# Stepwise mutation of a nanobody against a bacterial DNA-repair methyltransferase

One glutamate stood out at this site: the only acidic residue in a patch rich in lysine and arginine, it lay near the end of a surface helix and met the nanobody at several points. The target was bacterial methylated-DNA–protein-cysteine methyltransferase, an enzyme that repairs alkylated DNA by moving the alkyl group onto one of its own cysteines.

Target sequence: MFRSKKIQTPLGEMLAIKSEKGLCMLEFFDGKSTEKQLKEIENLGEILEKDDEILNRLETELNNYFKGNLKEFTIPLDLIGTDFQKKVWNELIKIPFGETRSYKDQSIAVGDLLAIRAVANANGKNKIAIVVPCHRVIGSDGSLTGYAGGKKRKQFLLELESKQLNLF

Starting nanobody: DVQLQASGGGSVQAGGSLRLSCVASQNFTIDWMAGWYRQVPGSQRERVALILRDHPVYAGSVEGRFTISRDNAKNSIYLQMNNLKPEDSAVYYCRALDDNSYWGQGTQVTVSS

Numbering ran sequentially along each chain, not by an antibody scheme. The glutamate was target E159. In the starting model, binder M33 and L50 lay against it, Y37 hydrogen-bonded to it, and R95 formed a salt bridge with it. Binder L52 and H55 covered target P10, L11, F66 and F156, while framework residue R47 hydrogen-bonded to the target backbone from E159 to S162. Structures and rankings alike came from computation, and no binding was measured. Each step below altered the reference, meaning the best design so far.

Step 1. The mutations were W32A + L97Q. In CDR1, W32 lay over target L11 and K152; in CDR3, L97 rested on target Q155. The double mutant scored far below the reference, which was kept. No reliable complex was predicted, so its contacts could not be read. Alanine removed a large aromatic surface, a likely part of the loss, although the two mutations were not separated.

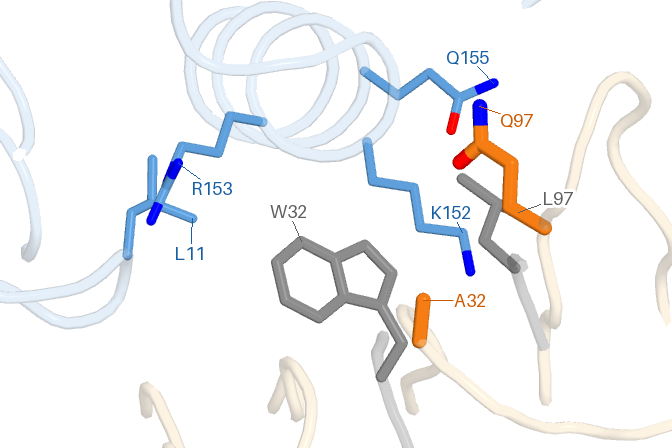
Close-up of W32A + L97Q, with the old side chains in gray, the new ones in orange and target residues L11, K152, R153 and Q155 in blue. Only one of the repeated predictions is pictured each time, with dashes for its possible hydrogen bonds; the text goes by what most predictions agree on, which may be fewer bonds.

Step 2. The mutations were P56E + L97I. P56, in CDR2, had no steady contact with the target, and L97 rested on target Q155. The pair was predicted to improve binding and became the reference. E56 still made no steady contact, I97 only grazed Q155, and Q44 lost its contact with target Q164. The contacts therefore did not explain the gain.

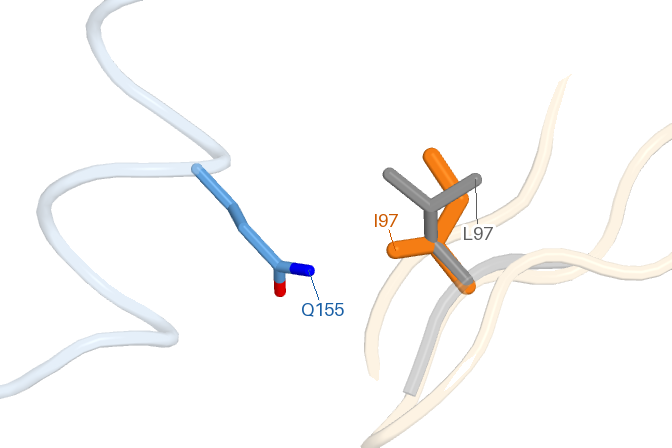
Close-up of L97I beside target Q155.

Step 3. The mutations were L52D + D98E. L52, in CDR2, sat against target P10, L11 and F156, while D98, in CDR3, formed a salt bridge with target K152. This variant was expected to hurt binding badly, and the reference stood. The model gave no trustworthy placement. D98E preserved the negative charge, whereas L52D put a charge where a nonpolar side chain had met nonpolar neighbors, so the latter was the likelier problem.

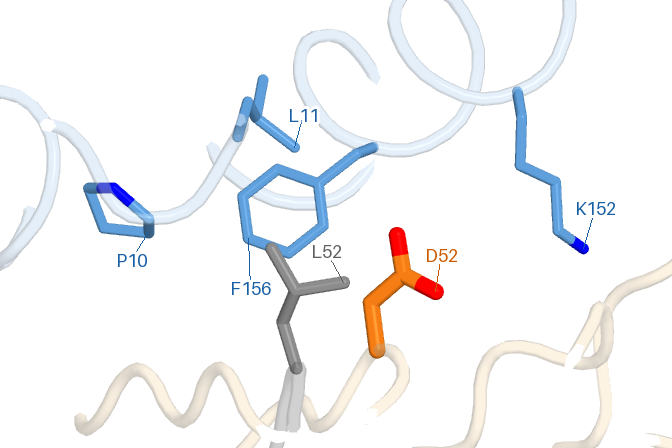
Close-up of L52D near target P10, L11, K152 and F156.

Step 4. The mutations were L52V + R95H. L52 covered the same three target residues as before, and R95, in CDR3, held its salt bridge with E159. The double mutant outperformed the reference in silico and replaced it. V52 kept L11 and F156 but gave up P10; H95 both hydrogen-bonded to E159 and lay against it. W32 gained a hydrogen bond to the backbone of K152 and contact with R153, and Y37 reached L165, while L50 lost F156. Valine probably served because it stayed nonpolar, but the gain belonged to the pair.

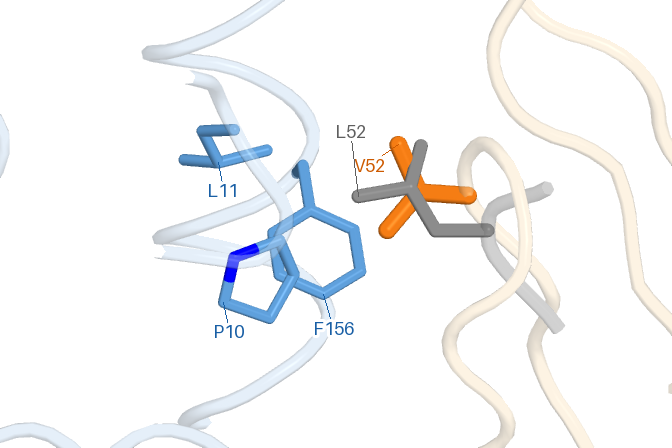
Close-up of L52V near target P10, L11 and F156.

Step 5. The mutations were M33Y + V57L. M33, in CDR1, touched target Q155, F156 and E159; V57, in CDR2, touched target L160. Binding was predicted to be severely impaired, and the reference did not change. No dependable pose emerged. Both replacements were larger, so a lack of room was plausible at either position.

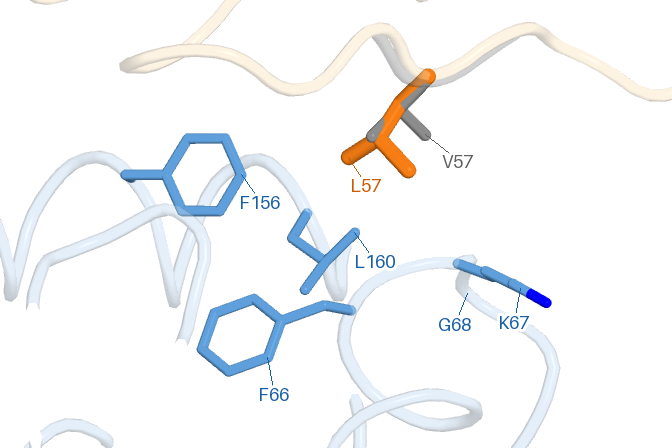
Close-up of V57L laid onto the earlier design's pose, with target F66, K67, G68, F156 and L160.

Step 6. The mutation was D98W, which replaced the partner of target K152 in a salt bridge. It scored level with the reference, which was retained. W98 made only slight contact with K152, M33 lost Q155, and the backbone hydrogen bond from D99 to K151 disappeared. The salt bridge was apparently dispensable in the model, though the contacts did not show what offset its loss.

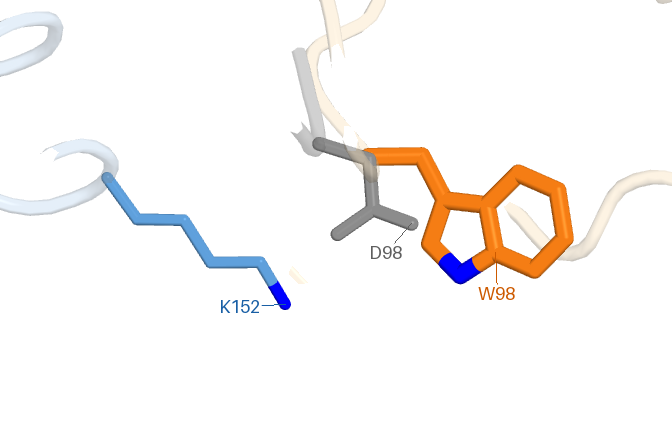
Close-up of D98W beside target K152.

Step 7. The mutations were L50Y + H95N. L50, in CDR2, lay against E159, and H95 contacted the same glutamate through a hydrogen bond and packing. The variant underperformed the reference in silico by a wide margin and was dropped. Its pose was too uncertain to interpret. Asparagine is polar but lacks histidine's ring, and tyrosine is bulkier than leucine; either change could have contributed.

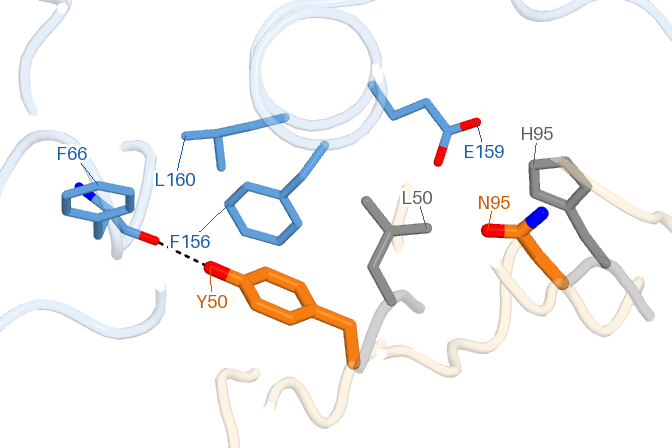
Close-up of L50Y + H95N near target F66, F156, E159 and L160.

Step 8. The mutations were L50E + D98N. L50 again lay against E159, and D98 again paired with K152. This combination was expected to hurt binding greatly, so the reference remained. Here too the predicted complex was unreliable. L50E placed a second negative charge near E159, and repulsion between the two was a reasonable suspect, although D98N also removed a charge that could attract K152.

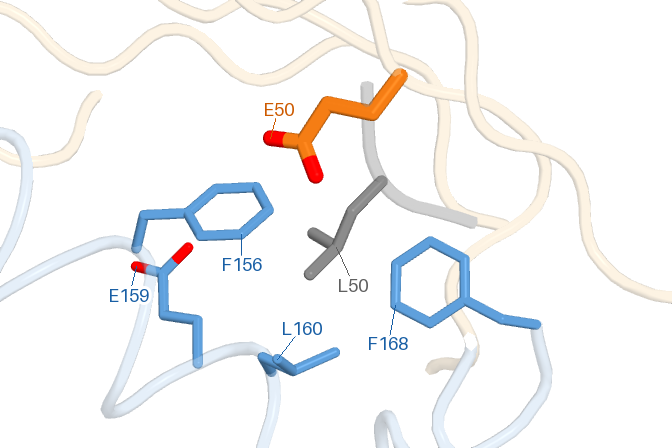
Close-up of L50E near target F156, E159, L160 and F168.

Step 9. The mutations were E56T + H95R. E56 had no steady contact, and H95 engaged E159 as before. The double mutant scored below the reference and was not adopted. R95 restored the salt bridge with E159, I97 reached that residue too, and D98 made a backbone hydrogen bond to Q155. Yet W32 lost the K152 backbone and R153, and V52 lost L11. Those losses may have outweighed the regained charge pairing.

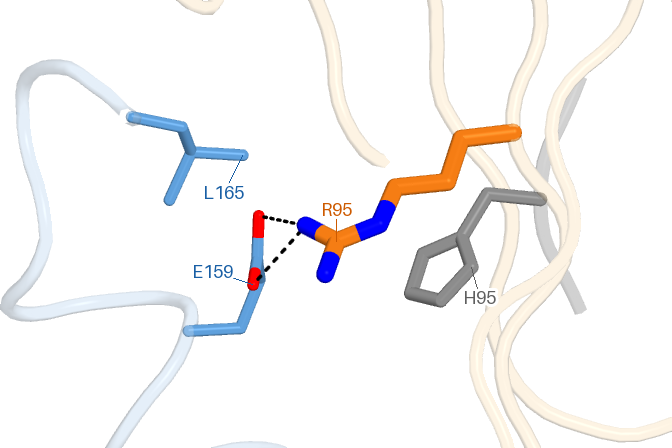
Close-up of H95R near target E159 and L165.

Step 10. The mutations were R53G + D99Q. R53, in CDR2, only brushed target P10, L11 and G12, while D99, in CDR3, made a hydrogen bond to K151 through its backbone. Binding was predicted to be strongly impaired, and the reference was unchanged. No credible pose was available. Both mutations removed a charge, but this pair could not show which one mattered.

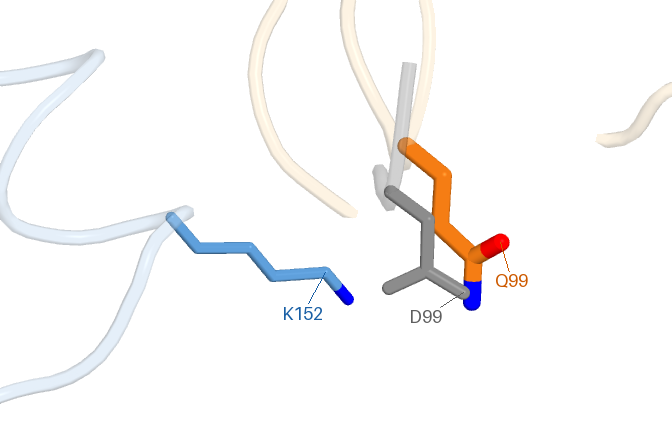
Close-up of D99Q beside target K152.

Step 11. The mutations were H55V + I97M. H55, in CDR2, lay against target P10 and F66 and hydrogen-bonded to the backbone of F66; I97 rested on Q155. The variant scored far below the reference, which was kept. The complex could not be placed with confidence. Valine's side chain cannot form a hydrogen bond, which may have cost the contact with F66.

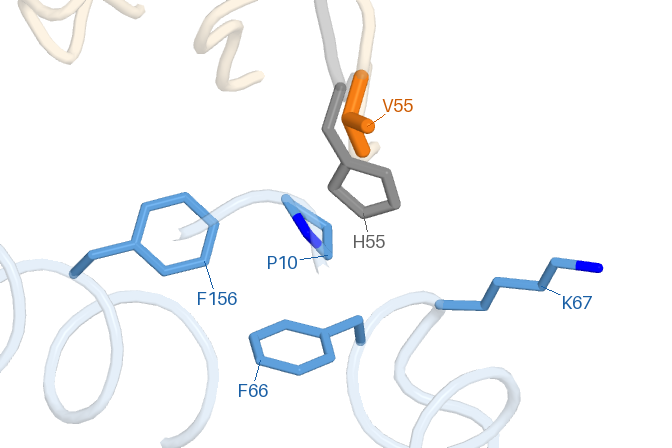
Close-up of H55V near target P10, F66, K67 and F156.

Step 12. The mutations were H55F + H95R, at two histidines with the contacts already described. The pair was expected to hurt binding heavily and was rejected. F55 still covered P10 and F66 but lost the hydrogen bond. R95 regained its salt bridge with E159 and R47 touched L160, while W32 and V52 lost the same contacts as in step 9. An aromatic ring alone seemed not to replace histidine's polar function at position 55.

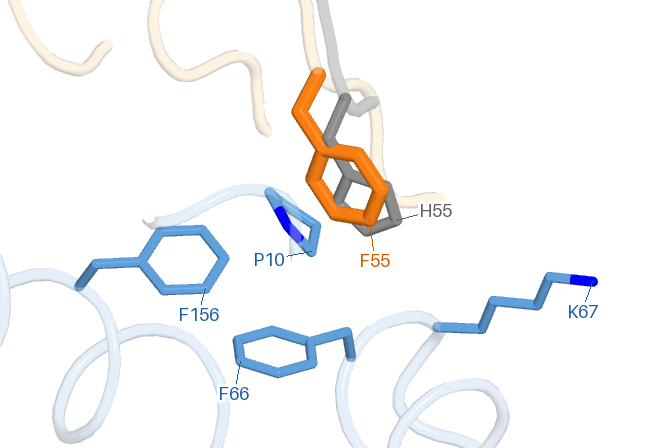
Close-up of H55F near target P10, F66, K67 and F156.

Step 13. The mutation was S101T, late in CDR3, where serine had no steady contact with the target. It outperformed the reference in silico and took its place. T101 made no steady contact either, and M33 lost E159. The contacts offered no explanation for the gain.

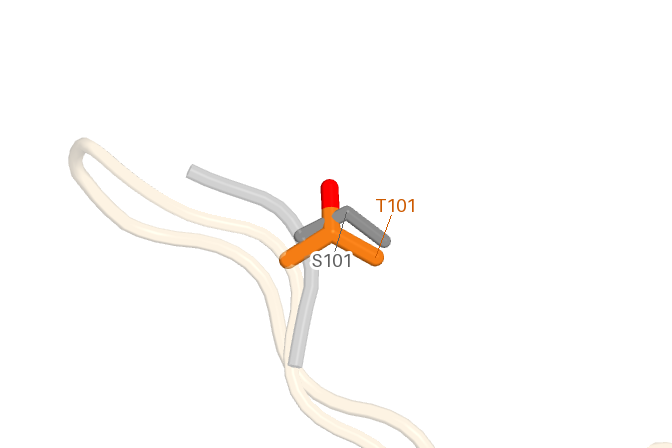
Close-up of S101T, with no target residue near enough to be drawn.

Step 14. The mutations were I97S + D99E. I97 lay against Q155, and the backbone of D99 hydrogen-bonded to K151. Together they were predicted to improve binding and entered the reference. S97 hardly met Q155, and E99 kept the backbone bond. M33 regained E159, and Q44 packed on N166. Keeping an acid near K151 and K152 may have suited their positive charge.

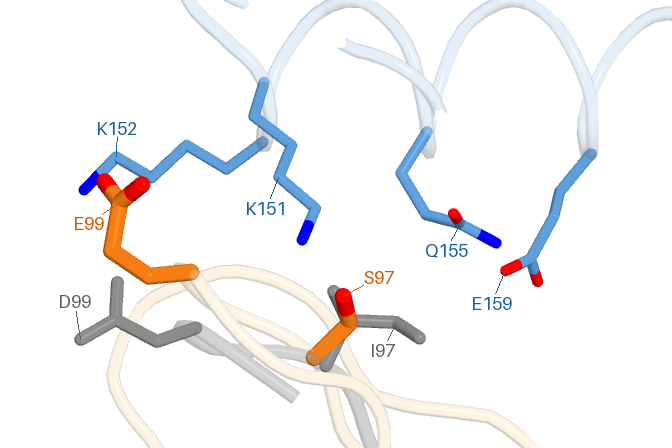
Close-up of I97S + D99E near target K151, K152, Q155 and E159.

Step 15. The mutation was R53L, replacing an arginine that lightly touched target T9, P10, L11 and G12. It scored far below the reference, which stood. No confident arrangement was obtained. With R53L tested alone, the loss pointed to arginine itself, but such faint contacts did not reveal why.

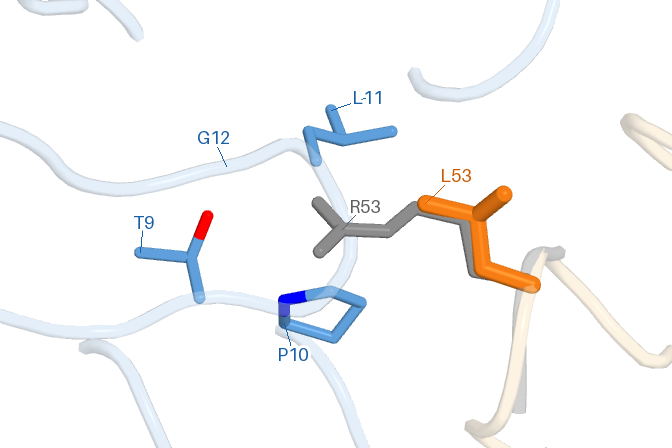
Close-up of R53L near target T9, P10, L11 and G12.

The best design overall was therefore the one from step 14, with L52V, P56E, R95H, L97S, D99E and S101T relative to the start. It was predicted to bind far better than the starting nanobody.

Final nanobody: DVQLQASGGGSVQAGGSLRLSCVASQNFTIDWMAGWYRQVPGSQRERVALIVRDHEVYAGSVEGRFTISRDNAKNSIYLQMNNLKPEDSAVYYCHASDENTYWGQGTQVTVSS

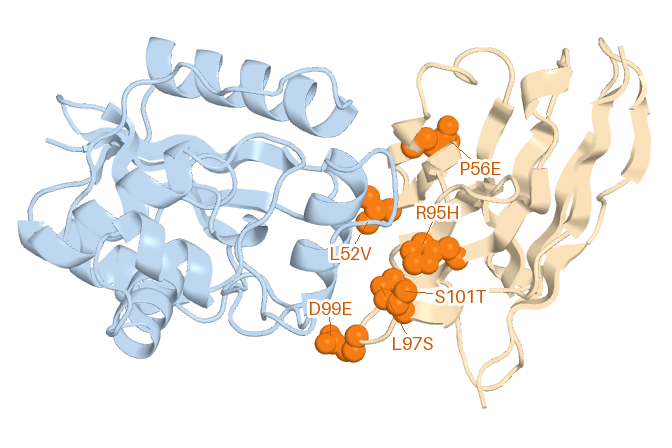
The whole final complex, with the target in pale blue, the binder in pale orange and the side chains that differ from the start as orange spheres.

What this target wants from a binder, as far as the predictions show, is a nonpolar surface bordered by well-placed polar groups. Over L11 and F156, they favor a modest nonpolar side chain at position 52 and disfavor an acid. At position 55 they favor histidine, which covers P10 and F66 and also bonds to the F66 backbone; valine and phenylalanine both fared badly, though always with a partner mutation. Around E159, they favor leucine at position 50 and histidine at 95. Arginine at 95 can pair with the glutamate, but both returns to it came with weaker W32 contacts and lower rankings. W32, M33 and V57 are best left alone, a cautious reading because each was changed only in a pair.

R53 should stay, the clearest warning here because leucine failed there by itself. Position 98 tolerates tryptophan, so its salt bridge with K152 seems optional. At 97, isoleucine and then serine appeared in improved pairs, suggesting that broad contact with Q155 is unnecessary. An acid at 99 remains the safer choice, and S101T is favored for reasons the contacts do not show.